# A nanobody against Acidipropionibacterium immunity protein 51

The target, immunity protein 51 of a polymorphic toxin system: MTEPITVIDFDGGSSVNFDAGTHPADTAVRAAGHEPNGYFWEGLVQYAFPGAEALEMDSEADMFSATGDRAVLEKLAPWLDALLADPDRVSALISQADSDGVEFDD

The starting nanobody (VHH): QGQLVESGGGLVQPGGSLRLSCADAGSTFSNSVLAWYRQAPGKERELVARIYTSGSAYYADFVKGRFTISRDNAKSTLYLQMNSLKPEDTAMYYCARIVIRRREMYVYWGQGTRVTVSA

This is the structural model for those sequences.
Amino acid sequence: MTEPITVIDFDGGSSVNFDAGTHPADTAVRAAGHEPNGYFWEGLVQYAFPGAEALEMDSEADMFSATGDRAVLEKLAPWLDALLADPDRVSALISQADSDGVEFDD
Amino acid sequence: QGQLVESGGGLVQPGGSLRLSCADAGSTFSNSVLAWYRQAPGKERELVARIYTSGSAYYADFVKGRFTISRDNAKSTLYLQMNSLKPEDTAMYYCARIVIRRREMYVYWGQGTRVTVSA
Repeated sequence: MTEPITVIDFDGGSSVNFDAGTHPADTAVRAAGHEPNGYFWEGLVQYAFPGAEALEMDSEADMFSATGDRAVLEKLAPWLDALLADPDRVSALISQADSDGVEFDD
Repeated sequence: QGQLVESGGGLVQPGGSLRLSCADAGSTFSNSVLAWYRQAPGKERELVARIYTSGSAYYADFVKGRFTISRDNAKSTLYLQMNSLKPEDTAMYYCARIVIRRREMYVYWGQGTRVTVSA
């Protein structure tokens, strides 16, 4: 059960954050042999979200965190909402990422 | 590994077409995420298109169906077919190989090829 992901404003920037370990897609992550922690999600976002190169990742084990341009983050937030709710999509992306040589840091 | 070398840039009139090529001498071409980026004078580098090993591609919104990214693994060559070119497409275009490792995204750039779209 999770709240919708939103863009958070602070002095000096904007961010998107979510707590790790609380999402339907976690089952797909664990089934693939990974831990659904903030570090795992950083790798998957960098791989699958086309705007990721404009973001700075600052996650911890229990929380995903990305900062950057607000316009990019406004696209990231709904993209993450959809991804985290969809174990089949995450499973497919992990398999594709493995084929592309992605090394997760979970 | 390997050096990315772009070619195919040049001067073209608005509405014209160009096909950019990027040769990769490295052994990882066929199992790498590849991309084209561009940089106009005074602007930041921006993604034009990505292509995954599956052949799936992503295009930036400004492309609007005008460009097509493709790869030929047998020739170790990445292509960008650019149609309906506009003056705002004028930029240095870079081939790139993208590596994601341990929460880091590394982008390995080619030397670039210049595209000028001018009446």

The target site includes helical residues G43, Q46, Y47, A52 and E53, a short loop holding P50, another helical stretch with Q96, S99 and D100, and an acidic tail running from G101 through D105. Numbering is sequential along each chain, with no antibody scheme. All structures and binding effects here are computed, and none is measured.

## The binder loops around target D100 and E103

What does T53S in CDR2 do to the starting design? Predicted binding is stronger, and this mutant becomes the working design. S53 hydrogen-bonds to target D100 through its side chain and backbone. The start cannot be placed reliably on the target, so there are no old contacts to compare.

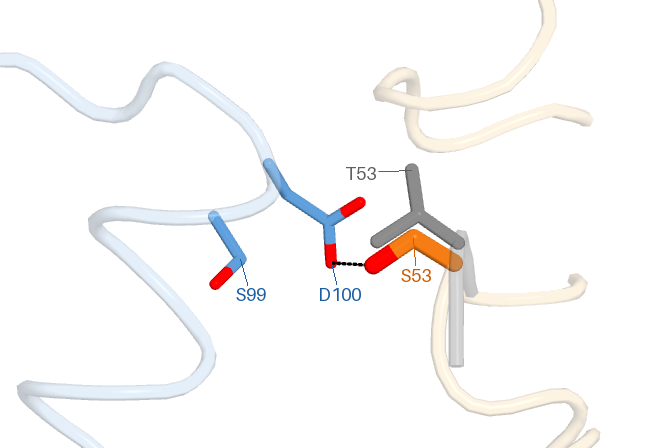
T53S beside target S99 and D100, with the old side chain gray, the new one orange and target residues blue. In every panel, a dashed line is a polar contact in that particular model; the text goes by what most predictions agree on, which may be fewer bonds.

How does V33H in CDR1 fare? It is far less likely to bind, by the model. V33 rests against target Y47 and D100, whereas the mutant has no dependable binding position. Histidine may be too large or polar for this space.

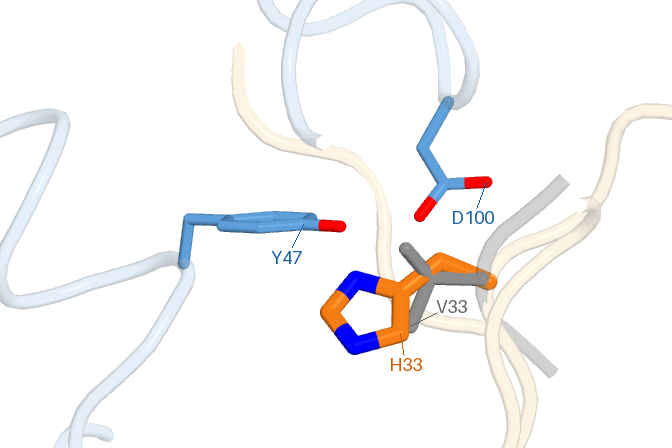
V33H with target Y47 and D100.

Does R101K in CDR3 matter? It comes out ahead in the prediction and is kept. Both side chains lie against target E103 and form a salt bridge with it. Binder N31 gains a hydrogen bond to the target S99 backbone, so the benefit may be indirect.

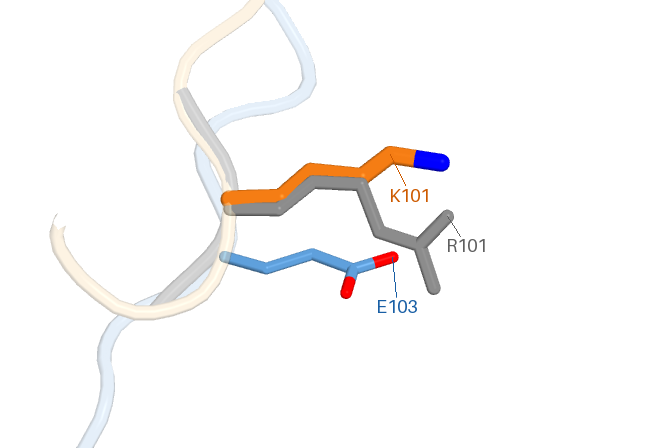
R101K beside target E103.

What happens next door with I100V? The predicted effect is negative. Valine keeps isoleucine's packing against target Q46, Y47 and V102 and its backbone pairing with E103, and also reaches G43. However, binder R50 loses its hydrogen bond to the target Q46 backbone, a possible cost in this setting.

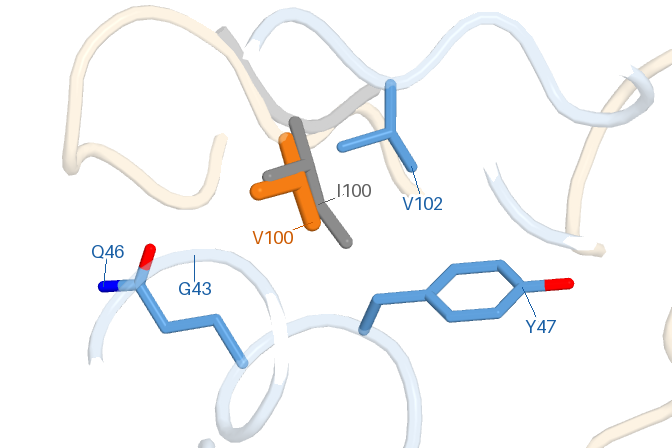
I100V among target G43, Q46, Y47 and V102.

## The face around target Y47 and P50

What comes of V33G+Y52P+K101L+V107I? Predicted binding is much weaker. Binder positions 33 and 52 lose their close packing against target Y47, proline cannot supply tyrosine's hydrogen bond, and L101 gives up the salt bridge to target E103. New contacts, including I107 against target E53, apparently do not compensate, though no single replacement can be blamed.

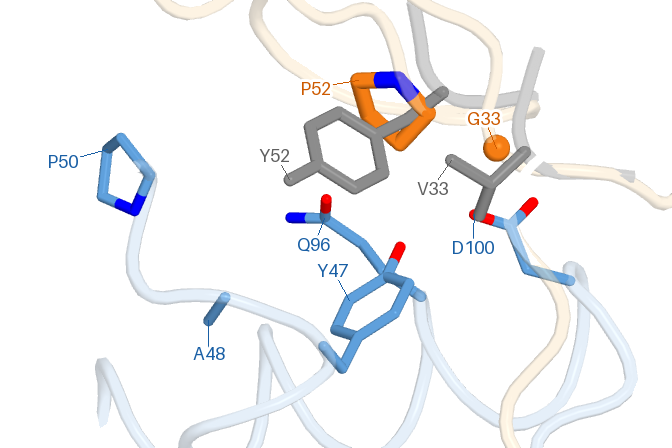
Y52P and V33G with target Y47, A48, P50, Q96 and D100.

And Y58V+M105Y? This mutant is predicted to bind worse. Position 58 still meets target P50, and position 105 still meets target Q46 and E53. Binder R103, however, loses its backbone hydrogen bond to target Q46 and its salt bridge to D105, which suggests a disturbed CDR3.

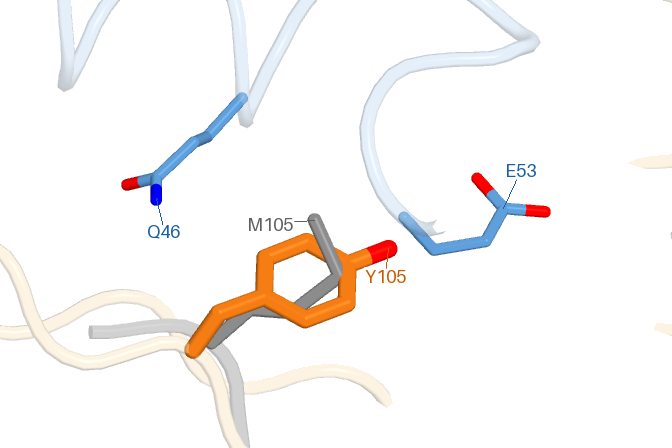
M105Y beside target Q46 and E53.

How does CDR3 respond to I100K+R103F? The mutant falls far behind in the prediction, and no reliable complex emerges. Lysine puts a charge where I100 nestles against target Y47 and V102, while phenylalanine cannot reproduce R103's salt bridges to target E42 and D105. Either could be costly.

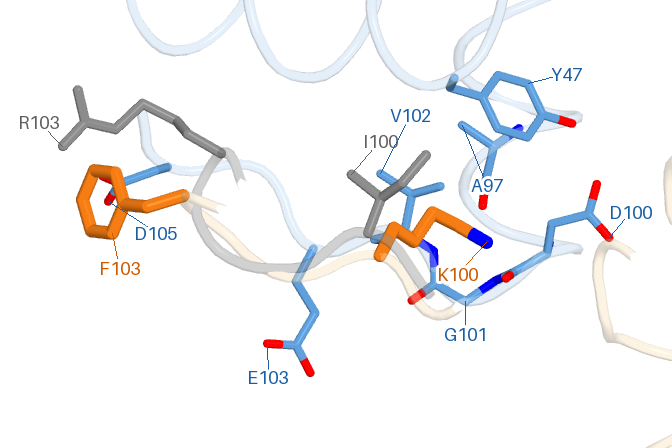
I100K+R103F laid onto the working design's pose, with target Y47, A97, D100 to E103, and D105.

What does R50W+Y52K+S54Q+K101A do? By the model, it is less likely to bind. The hydrogen bonds from binder R50 and Y52 to the target backbone around Y47 disappear, as does K101's salt bridge. Those polar losses plausibly outweigh W50's packing against target P50 and Q54's new bond to target S99.

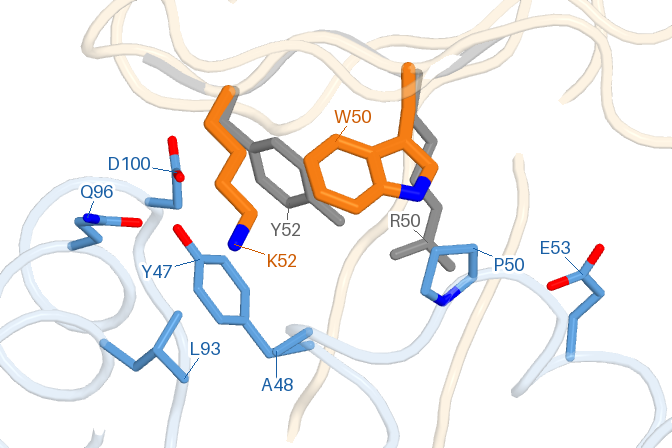
Y52K and R50W with target Y47, A48, P50, E53, L93, Q96 and D100.

## The edges near target Q96 and Q46

What follows from S53G? Predicted binding is weaker, so serine stays. Glycine keeps the backbone hydrogen bond to target D100 but loses the side-chain bond, suggesting that a well-placed hydroxyl helps. Threonine also has one, so serine's earlier advantage may lie in its smaller size.

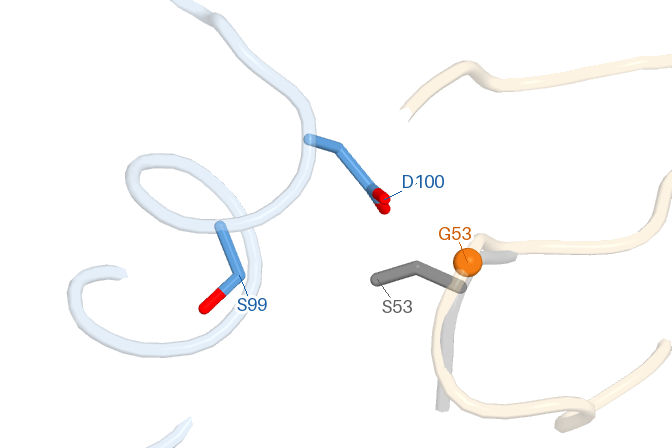
S53G beside target S99 and D100.

What about E104G in CDR3? The predicted effect is about neutral, and the working design stands. Either residue only grazes target Q46. Binder K101 gains a hydrogen bond to the target G101 backbone while binder N31 and R103 lose contacts, changes that may offset each other.

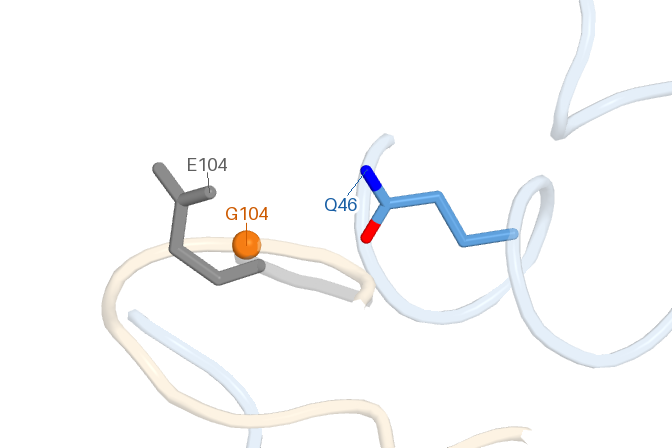
E104G near target Q46.

How does S54L affect CDR2? It comes out behind in the prediction. Serine merely brushes target Q96, whereas leucine settles against Q96 and S99. Binder L47 and Y52 gain packing too, so the contacts do not explain the result.

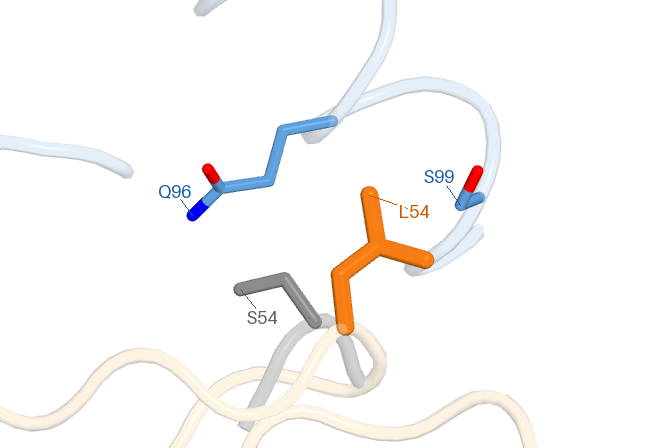
S54L with target Q96 and S99.

What results from Y52F+S56N+I100V+E104G? The mutant is predicted to bind better, and all four replacements enter the working design. F52 loses tyrosine's hydrogen bond but lies against target Q96 as well as Y47. N56 hydrogen-bonds to target Q96, where serine has no lasting contact. V100 again reaches target G43, and G104 remains peripheral.

Separately, I100V is unfavorable and E104G neutral, which points toward the CDR2 pair. The replacements may also depend on one another, so the credit cannot be assigned.

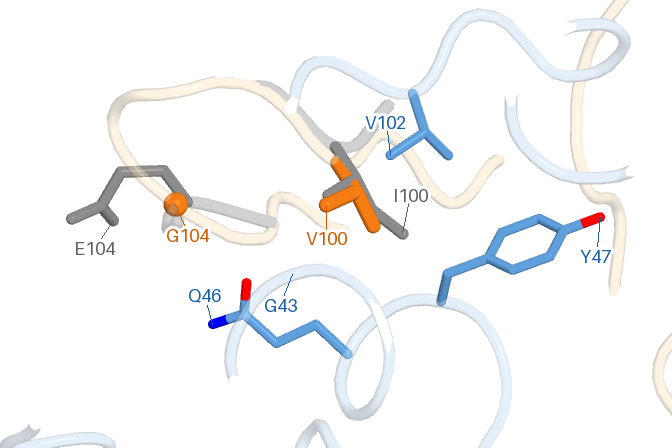
I100V and E104G with target G43, Q46, Y47 and V102.

## CDR3 between target E53 and the tail

What does G104H+M105K do? The predicted effect is strongly negative, with no trustworthy placement on the target. M105 fits against target Q46, A52 and E53, and charged lysine may suit that patch poorly despite the nearby acid. Histidine might also crowd the loop, and the effects cannot be separated.

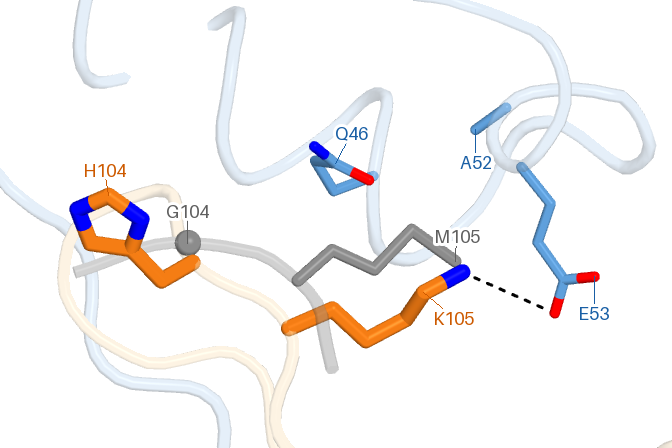
M105K and G104H near target Q46, A52 and E53.

How does S32G+R102G compare? It is predicted to bind worse. G32 gains a backbone hydrogen bond to target D100, which serine hardly contacts. G102 still pairs with the target E103 backbone but loses arginine's packing against target E103 and D105. That loss, or glycine's flexibility, may outweigh the contacts binder R103 gains.

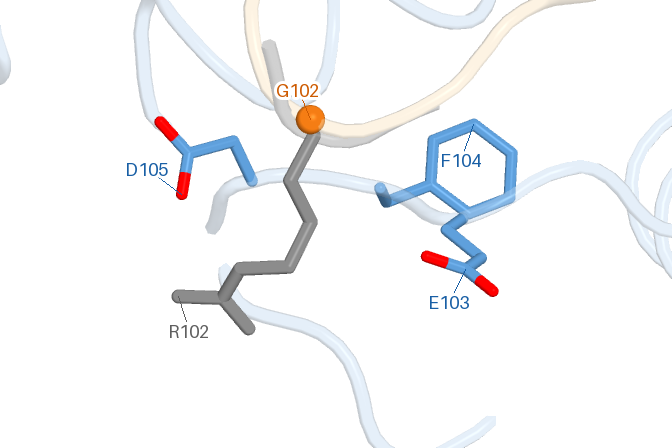
R102G beside target E103, F104 and D105.

## CDR2 between target P50 and Q96

What happens with S54L+Y58D? This mutant is more likely to bind, by the model, and both replacements are carried forward. L54 again covers target Q96 and S99, while D58 largely gives up tyrosine's contact with target P50. Binder R50 now leans on that proline, and S53 gains a hydrogen bond to the target S99 backbone. Since S54L alone is unfavorable in the earlier design, the gain may come from Y58D or from leucine's changed neighbors.

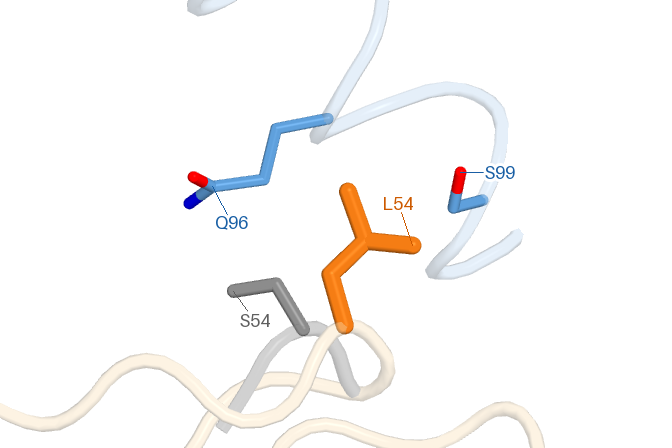
S54L beside target Q96 and S99.

And R50S+F52Y+L54I+N56S? Predicted binding is far weaker. S50 loses arginine's hydrogen bonds to the backbone of target Y47 and A48, along with its packing against P50. Binder positions 52 and 56 loosen their hold on target Q96, and I54 no longer packs against target S99. The combined loss across CDR2 is a likely cause.

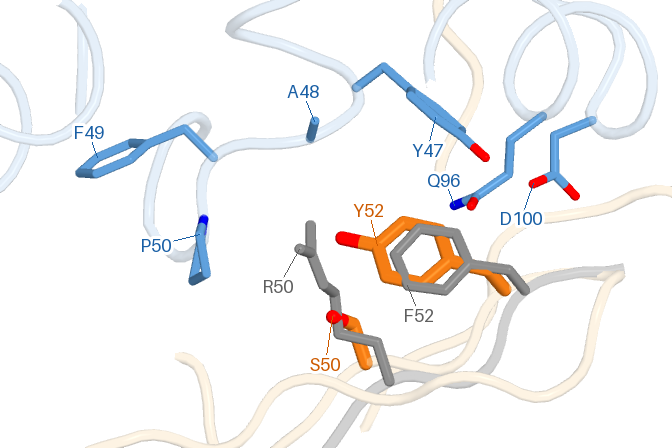
F52Y and R50S with target Y47, A48, F49, P50, Q96 and D100.

## The whole interface

The best design carries Y52F+T53S+S54L+S56N+Y58D+I100V+R101K+E104G. It is predicted to bind far better than the start, with moderate confidence in the modelled interface.

Its sequence: QGQLVESGGGLVQPGGSLRLSCADAGSTFSNSVLAWYRQAPGKERELVARIFSLGNADYADFVKGRFTISRDNAKSTLYLQMNSLKPEDTAMYYCARIVVKRRGMYVYWGQGTRVTVSA

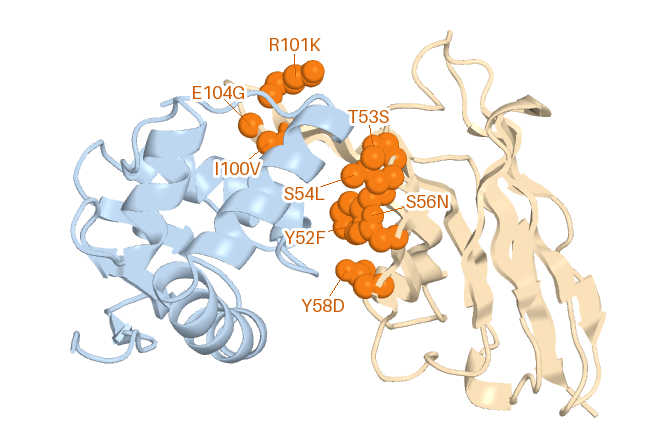
The final complex, with the target pale blue, the binder pale orange and side chains that differ from the start as orange spheres.

Around target Y47, the predictions favor nonpolar packing from a compact binder V33, an aromatic residue at 52 and an aliphatic one at 100, with R50 bonding to the target backbone. Along target Q96 to D100, they favor a small hydroxyl side chain at binder position 53. F52, L54 and N56 also contact this helix, but are supported only in combinations.

At the acidic tail, the favored binder pairs its CDR3 backbone with target E103 and offers basic K101 and R102 to target E103 and D105. Binder M105 and framework Y37 meet target E53, while framework L47 rests against target P50.

The predictions argue against histidine at binder position 33 and glycine at 53. Less directly, they disfavor lysine at 100 or 105 and the removal of positive side chains from 50 or 101 to 103. Extra contacts alone do not ensure stronger predicted binding, and a replacement that falls behind by itself can still belong to a favored combination.